The problem at this site is how to grip a helical surface that is mostly polar. Charged side chains, glutamines and serines surround a few small hydrophobic patches, and any polar group that a binder buries needs a partner to replace the water it loses. The target is a metal-sensitive transcriptional regulator from Candidatus Dojkabacteria, possibly just one domain of it, and the binder is a nanobody. All the structures and binding outcomes here come from a structure prediction model, and none from an assay.

Target sequence: MPRKGPSTLQERLHRIEGQVRGVEKLLNNSESTEKISVQIQAIISSLESVKIEIIKKQLKEELNRSVESVESLIDKIK

Starting nanobody: QVQLQESGGGLVQAGGSLRLSCAASGRLSGLDLLGWYRQAPGKERELVATILSDGFTNYADSVRGRFTIARDNAKNTVYLQMNSLNPEDTAVYYCNALRHTRDGDLTGSYWGQGTQVTVSS

Predicted starting complex, target first:
């Protein structure tokens, strides 16, 4: 099934889950602490991006409710 | 294979500004995280700033508000604008890039050779 449009939050979280499992692989392969640290930083940065997107969606929903309330009041005035 | 080359370091007085560049050779497509790290003498290498492929940025607390990371994909270059420099910013600055599979497995971690930044009081 072809994927179209931008990545969903679920797709981004699935990728992050893979990155976390990847840290375990790096540890098992005795990779350098430096390499492990930069991979952990990638996970942290990606999770922060997801967090900001969730907050933006919540704010957009609150703005939409406020717009609908104003429109309802305007309709009452005529 | 990706090769990274930093430039733009030098000697600057406290309060001054520098802009670092990290030019990549080879294929940049598929690189997920680009970042700047720094290492002062006798200290461990530490994070300065990162930028994701979608443009999301993250900064160490010690540089937030003073440094700006930016990515120019057309030029295969990452920049670090450093303002309000102080002597504690003295370090060798390294560019790093990470490559992952679509499922998130790390397949590449690339470092430049570093560029020296020295901030005099």

Numbering runs sequentially along each chain, without an antibody scheme. Every mutation is in the nanobody, and each mutant is made from and compared with the template, meaning the best design so far.

The first mutant combines F56I and G104A. Phe56 in CDR2 lies against the target's Glu48, Ser49 and Ile52, while Gly104 in CDR3 grazes target Arg15, Gly18, Gln19 and Gln39. It is expected to be a much weaker binder, and has no reliable pose. Losing the flat ring or crowding the glycine's space could each be responsible.

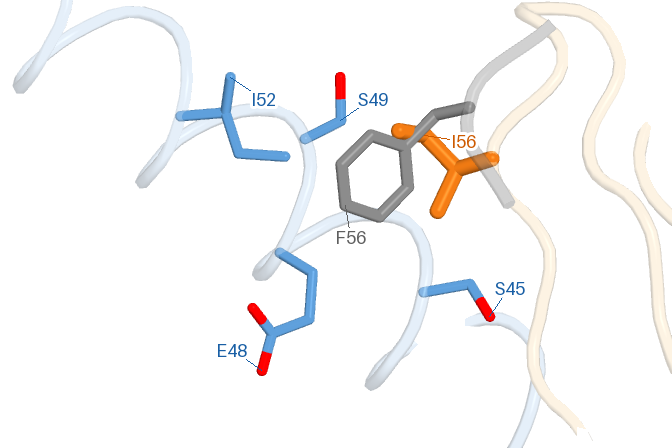
F56I beside target Ser45, Glu48, Ser49 and Ile52, with the old side chain gray, the new one orange and target residues blue. Only one of the repeated predictions is pictured each time, with dashes for its possible hydrogen bonds; only those that persist from model to model count as bonds in the text.

D103N and L106V both alter CDR3. Asp103 only brushes the target's His14, Arg15, Gly18 and Gln19, whereas Leu106 rests on its Leu26, Lys35 and Gln39. The prediction is a weaker binder, with uncertain placement. Valine may fall short of leucine's partners, or the lost charge may matter.

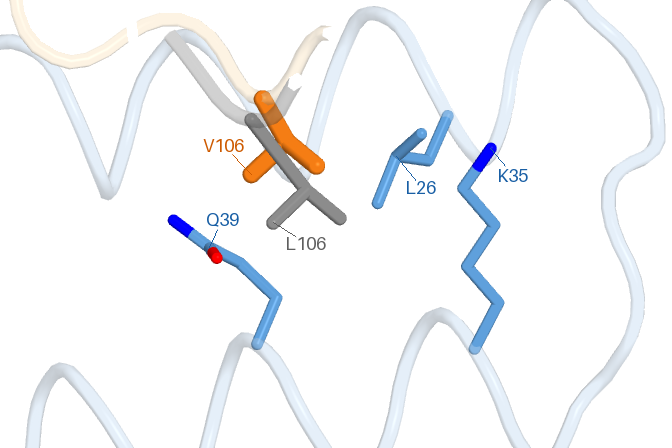
L106V with target Leu26, Lys35 and Gln39.

D32E lengthens a CDR1 side chain that forms a salt bridge with target Arg15, and F56Q replaces the ring over target Glu48, Ser49 and Ile52. A much weaker binder is expected. No dependable complex emerges, but a flexible amide is plausibly a poor substitute for a broad aromatic face.

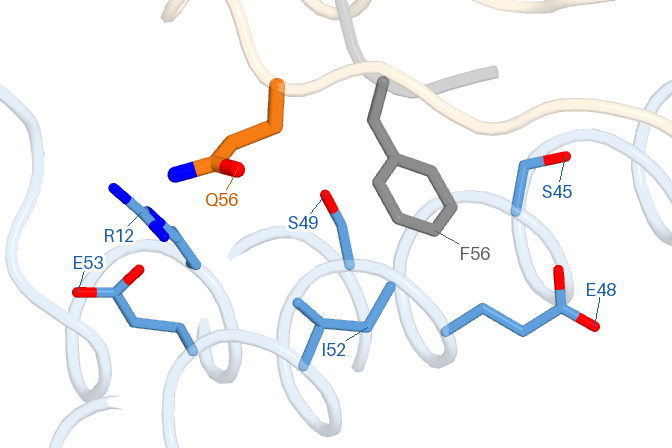
F56Q with target Arg12, Ser45, Glu48, Ser49, Ile52 and Glu53.

L33R changes the CDR1 leucine that sits on target Ala42, while F56Y adds a hydroxyl to the ring beside target Glu48. This mutant is expected to be a weaker binder, and its pose is unresolved. A long cation seems ill suited to covering an alanine, though this pair alone cannot assign the loss.

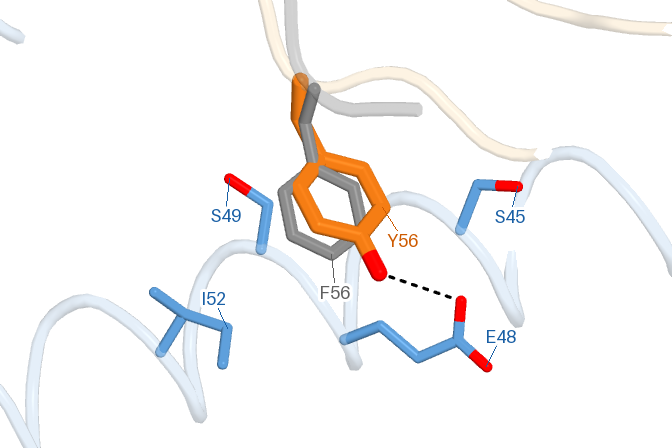
F56Y with target Ser45, Glu48, Ser49 and Ile52.

L52Y and H100W add bulk to two loops. Leu52 in CDR2 covers target Ser45, and His100 in CDR3 lies on target Gln19 and Gln39, hydrogen bonding to the latter. Together they are expected to make a weaker binder. There is no trustworthy pose to inspect, so crowding is only a guess.

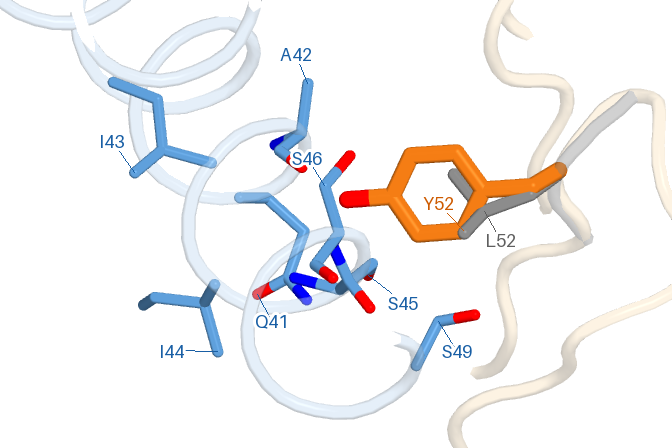
L52Y near target Ala42, Ser45 and Ser46, with the mutant overlaid on the template's pose.

F56K puts a positive charge where the ring meets target Glu48, and T101Q changes a CDR3 residue that has a backbone hydrogen bond with target Arg15. The result is expected to be a much weaker binder, with no settled pose. A possible salt bridge may be poor compensation for the ring's packing.

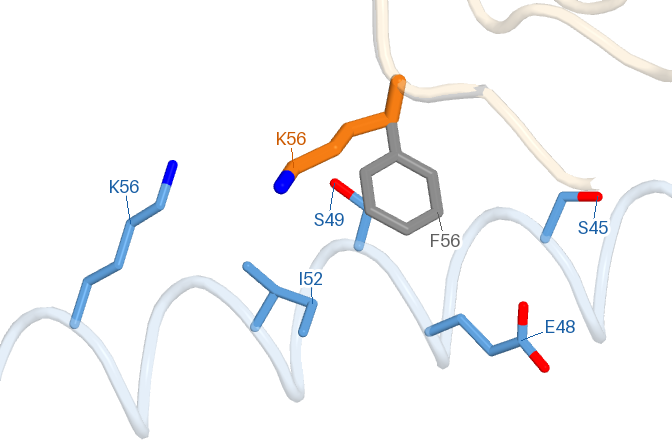
F56K near the target's Glu48, Ser49, Ile52 and Lys56, overlaid on the template's pose.

L52Q and H100K make the contacts with target Ser45 and with target Gln19 and Gln39 more polar. The model expects a weaker binder, docked differently. Gln52 hydrogen bonds to target Arg15 and Ser46, while Lys100 finds no stable partner. The new bonds apparently do not repay the lost packing.

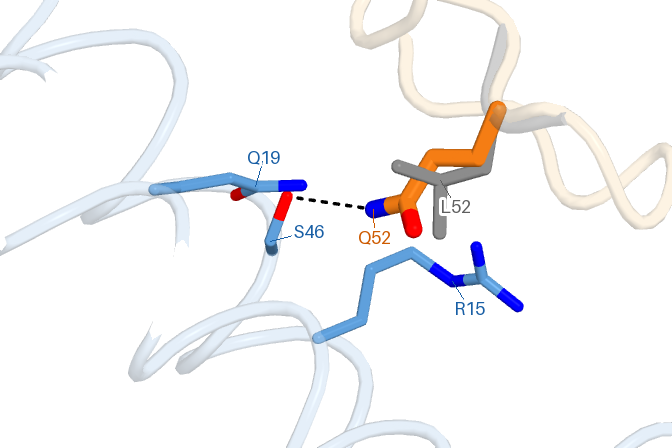
L52Q with target Arg15, Gln19 and Ser46, with the template overlaid on the mutant's pose.

L33A, F56H and N58V come together. They shrink the cover over target Ala42, change the ring over target Ile52, and remove the hydrogen bond from CDR2's Asn58 to target Glu48. This combination is expected to be a weaker binder. It cannot be placed confidently, and any of the three could contribute.

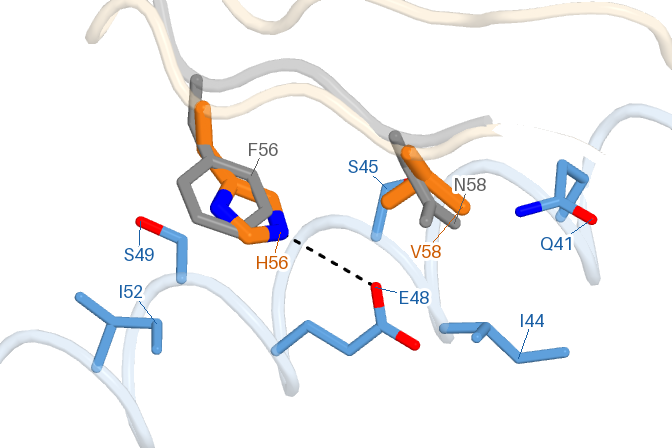
F56H and N58V with target Gln41, Ile44, Ser45, Glu48, Ser49 and Ile52.

F56Y returns at the ring beside target Glu48, now with N96L at the base of CDR3, where Asn96 hardly reaches target Val38. This mutant is expected to be a stronger binder and becomes the template. Tyr56 lies on target Ser45, Glu48 and Ser49 and hydrogen bonds to Glu48, while Leu96 packs against target Val38. Both matches make chemical sense, and they seem to outweigh losing Thr50's hydrogen bond to target Ser45 and Asp105's salt bridge to target Lys25. In hindsight, L33R is the likelier culprit in the earlier tyrosine mutant.

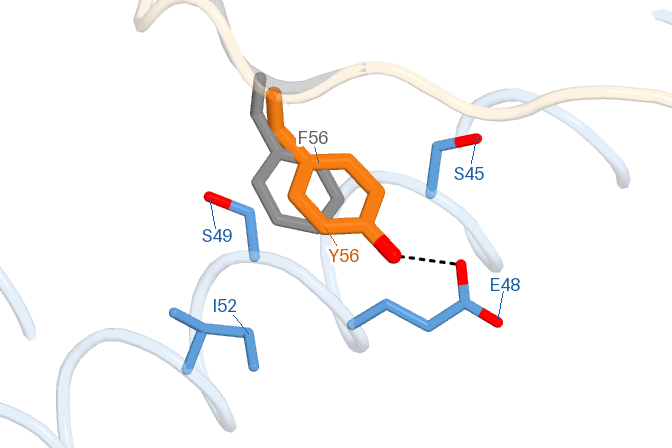
F56Y against target Ser45, Glu48, Ser49 and Ile52.

Y56W, D103L and S109N follow. In this template Tyr56 bonds to target Glu48, Asp103 bonds to target His14, and Ser109 in CDR3 skims target Lys35. The expectation is a much weaker binder, without a credible pose. Giving up two hydrogen bonding groups at once may explain it.

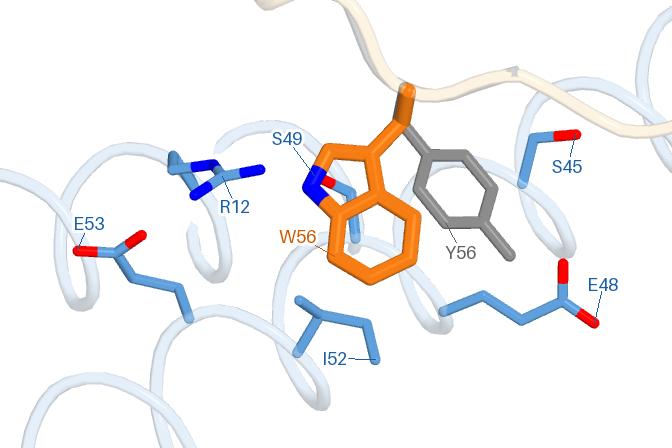
Y56W near target Arg12, Ser45, Glu48, Ser49 and Ile52, overlaid on the template's pose.

Next are D32N, H100W and S109L. Asp32 now only grazes target Arg15 and Gln19, His100 packs and hydrogen bonds with target Gln19 and Gln39, and Ser109 has little contact with target Lys35. A stronger binder is expected, so all three carry forward. Trp100 covers target Gln19 and Ala42, Leu109 leans on target Lys35, and Asn32 stays marginal, although Leu98 loses its packing on target Val38. Added nonpolar contact is the likely gain, since even lysine offers a hydrocarbon stem. Tryptophan evidently can fit at 100, which casts suspicion on L52Y earlier, albeit in another template.

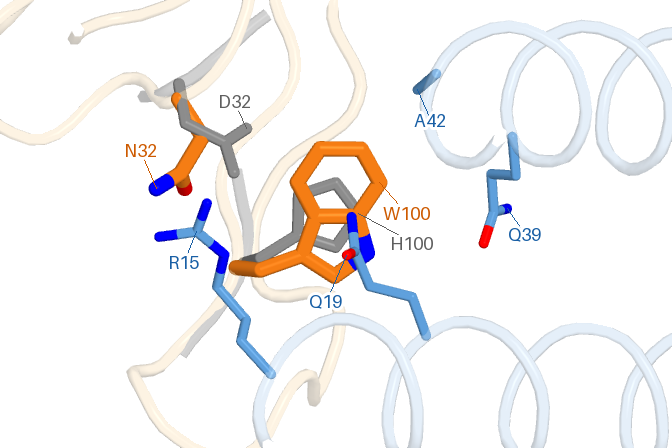
H100W and D32N with target Arg15, Gln19, Gln39 and Ala42.

L33I moves the branch point of the side chain on target Ala42, and D103Y replaces the hydrogen bond partner of target His14. This one is expected to be a much weaker binder. Ile33 has no lasting contact, and Tyr103 merely brushes target Arg15, Gly18 and Gln19. Thr50 regains its bond to target Ser45, but that probably cannot offset two lost contacts.

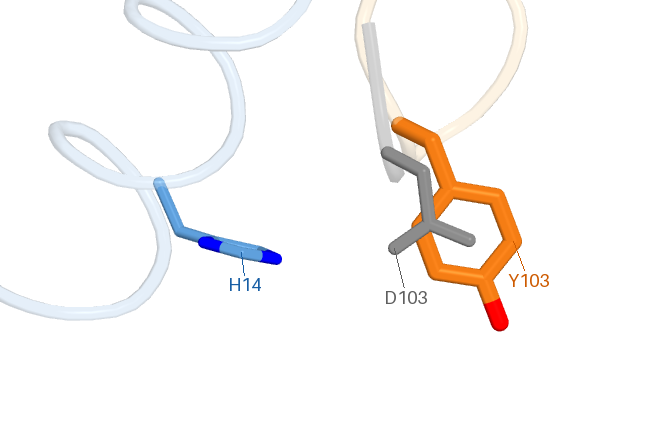
D103Y with target His14.

N58P, W100F and G104F change an asparagine loosely near target Ser45 and Glu48, the ring on target Gln19 and Ala42, and the glycine skirting target Arg15, Gly18 and Gln19. They are expected to give a much weaker binder, and no convincing pose results. Proline could distort CDR2, and a ring at 104 may not fit.

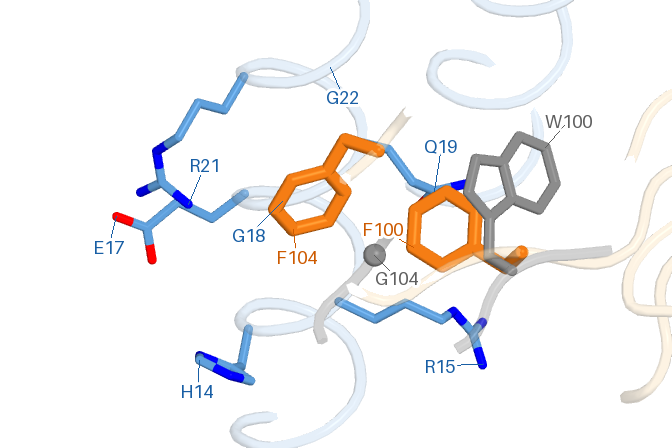
W100F and G104F near target His14, Arg15, Gly18 and Gln19, overlaid on the template's pose.

W100Y shrinks the ring on target Gln19 and Ala42, while L109F enlarges the side chain on target Lys35. The mutant is expected to be a stronger binder, making it the new template. Tyr100 keeps target Gln19, Phe109 spans target Lys35 and Val38, and Leu98 returns to that valine. Fuller burial of the valine is a reasonable explanation, though neither mutation is tested alone.

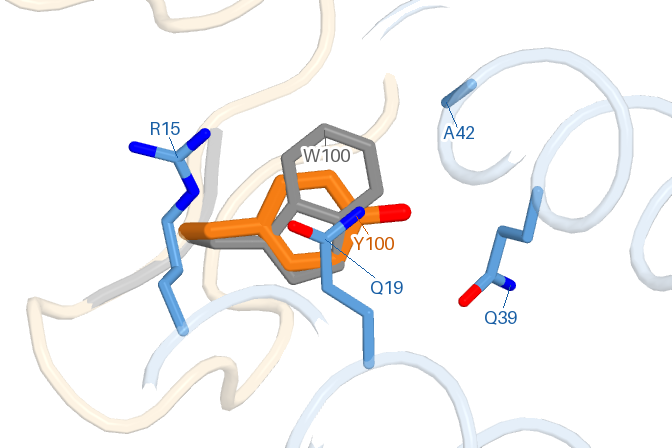
W100Y with target Arg15, Gln19, Gln39 and Ala42.

T50V and Y56L each remove a hydroxyl from CDR2. Thr50 is only lightly in touch with target Ser45, whereas Tyr56 packs on the same helix and bonds to target Glu48. Here a weaker binder is expected. Val50 remains peripheral, and Leu56 contacts target Glu48, Ser49 and Ile52. Asn58 picks up a bond to target Glu48 and Tyr100 reaches target Ala42, yet these apparently do not replace what Tyr56 offers.

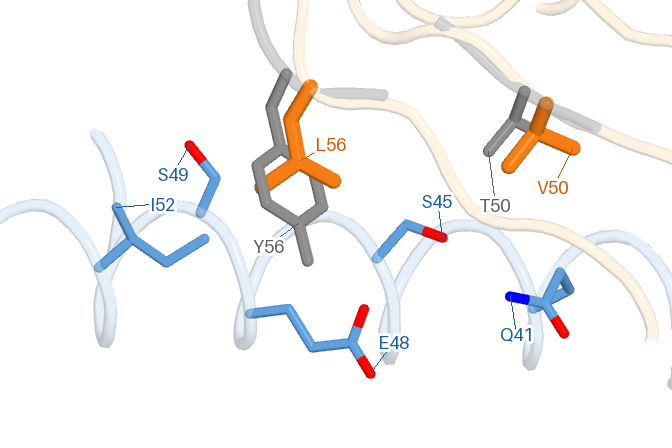
Y56L and T50V with target Gln41, Ser45, Glu48, Ser49 and Ile52.

N58Q extends a side chain that grazes target Gln41, Ser45 and Glu48. It is paired with G104S, at a glycine whose backbone now hydrogen bonds to the backbone of target Gln19. The pair is expected to yield a much weaker binder, with no reliable placement. So close an approach may leave no room even for serine.

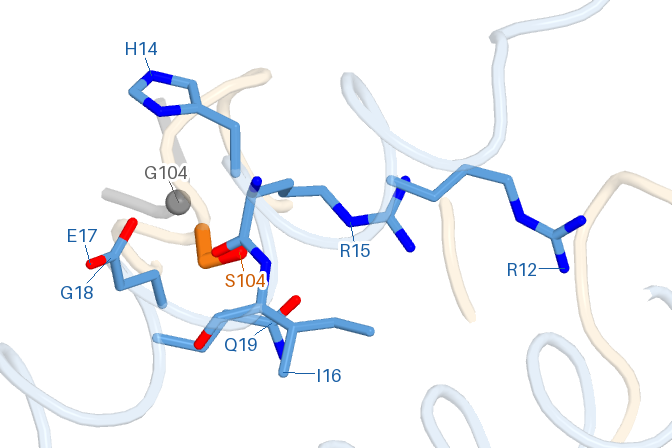
G104S near target His14, Arg15, Gly18 and Gln19, overlaid on the template's pose.

The best design overall is the W100Y and L109F mutant, which differs from the start by D32N, F56Y, N96L, H100Y and S109F. It is expected to be a much stronger binder than the starting nanobody, although its modelled interface is only moderately confident.

Final sequence: QVQLQESGGGLVQAGGSLRLSCAASGRLSGLNLLGWYRQAPGKERELVATILSDGYTNYADSVRGRFTIARDNAKNTVYLQMNSLNPEDTAVYYCLALRYTRDGDLTGFYWGQGTQVTVSS

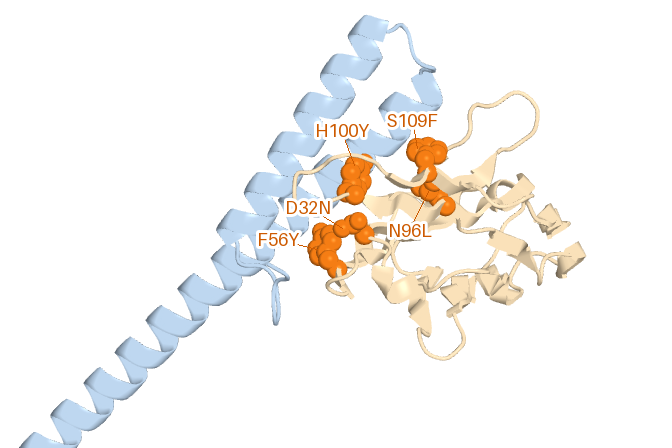
The final complex, with the target pale blue, the nanobody pale orange and side chains that differ from the start shown as orange spheres.

The predictions favor a hydrophobic cluster around target Val38, built from Leu96, Leu98 and Phe109 together with framework Tyr37 and Trp111. They also favor leucines at 33, 47 and 52 over target Ala42, Gln41 and Ser45, an aromatic ring at 100 on target Gln19, and tyrosine at 56, which both packs and hydrogen bonds to target Glu48. The polar anchors in the best model pair Arg45 with target Glu34, Asp54 with target Arg12 and Ser49, and Asp103 with target His14, while Gly104 lets the backbones meet at target Gln19.

Since mutations always come in groups, the warnings are inferences too. The predictions argue against replacing Leu33, Leu52 or Asp103, against giving up the six-membered ring at 56, and against any side chain at 104.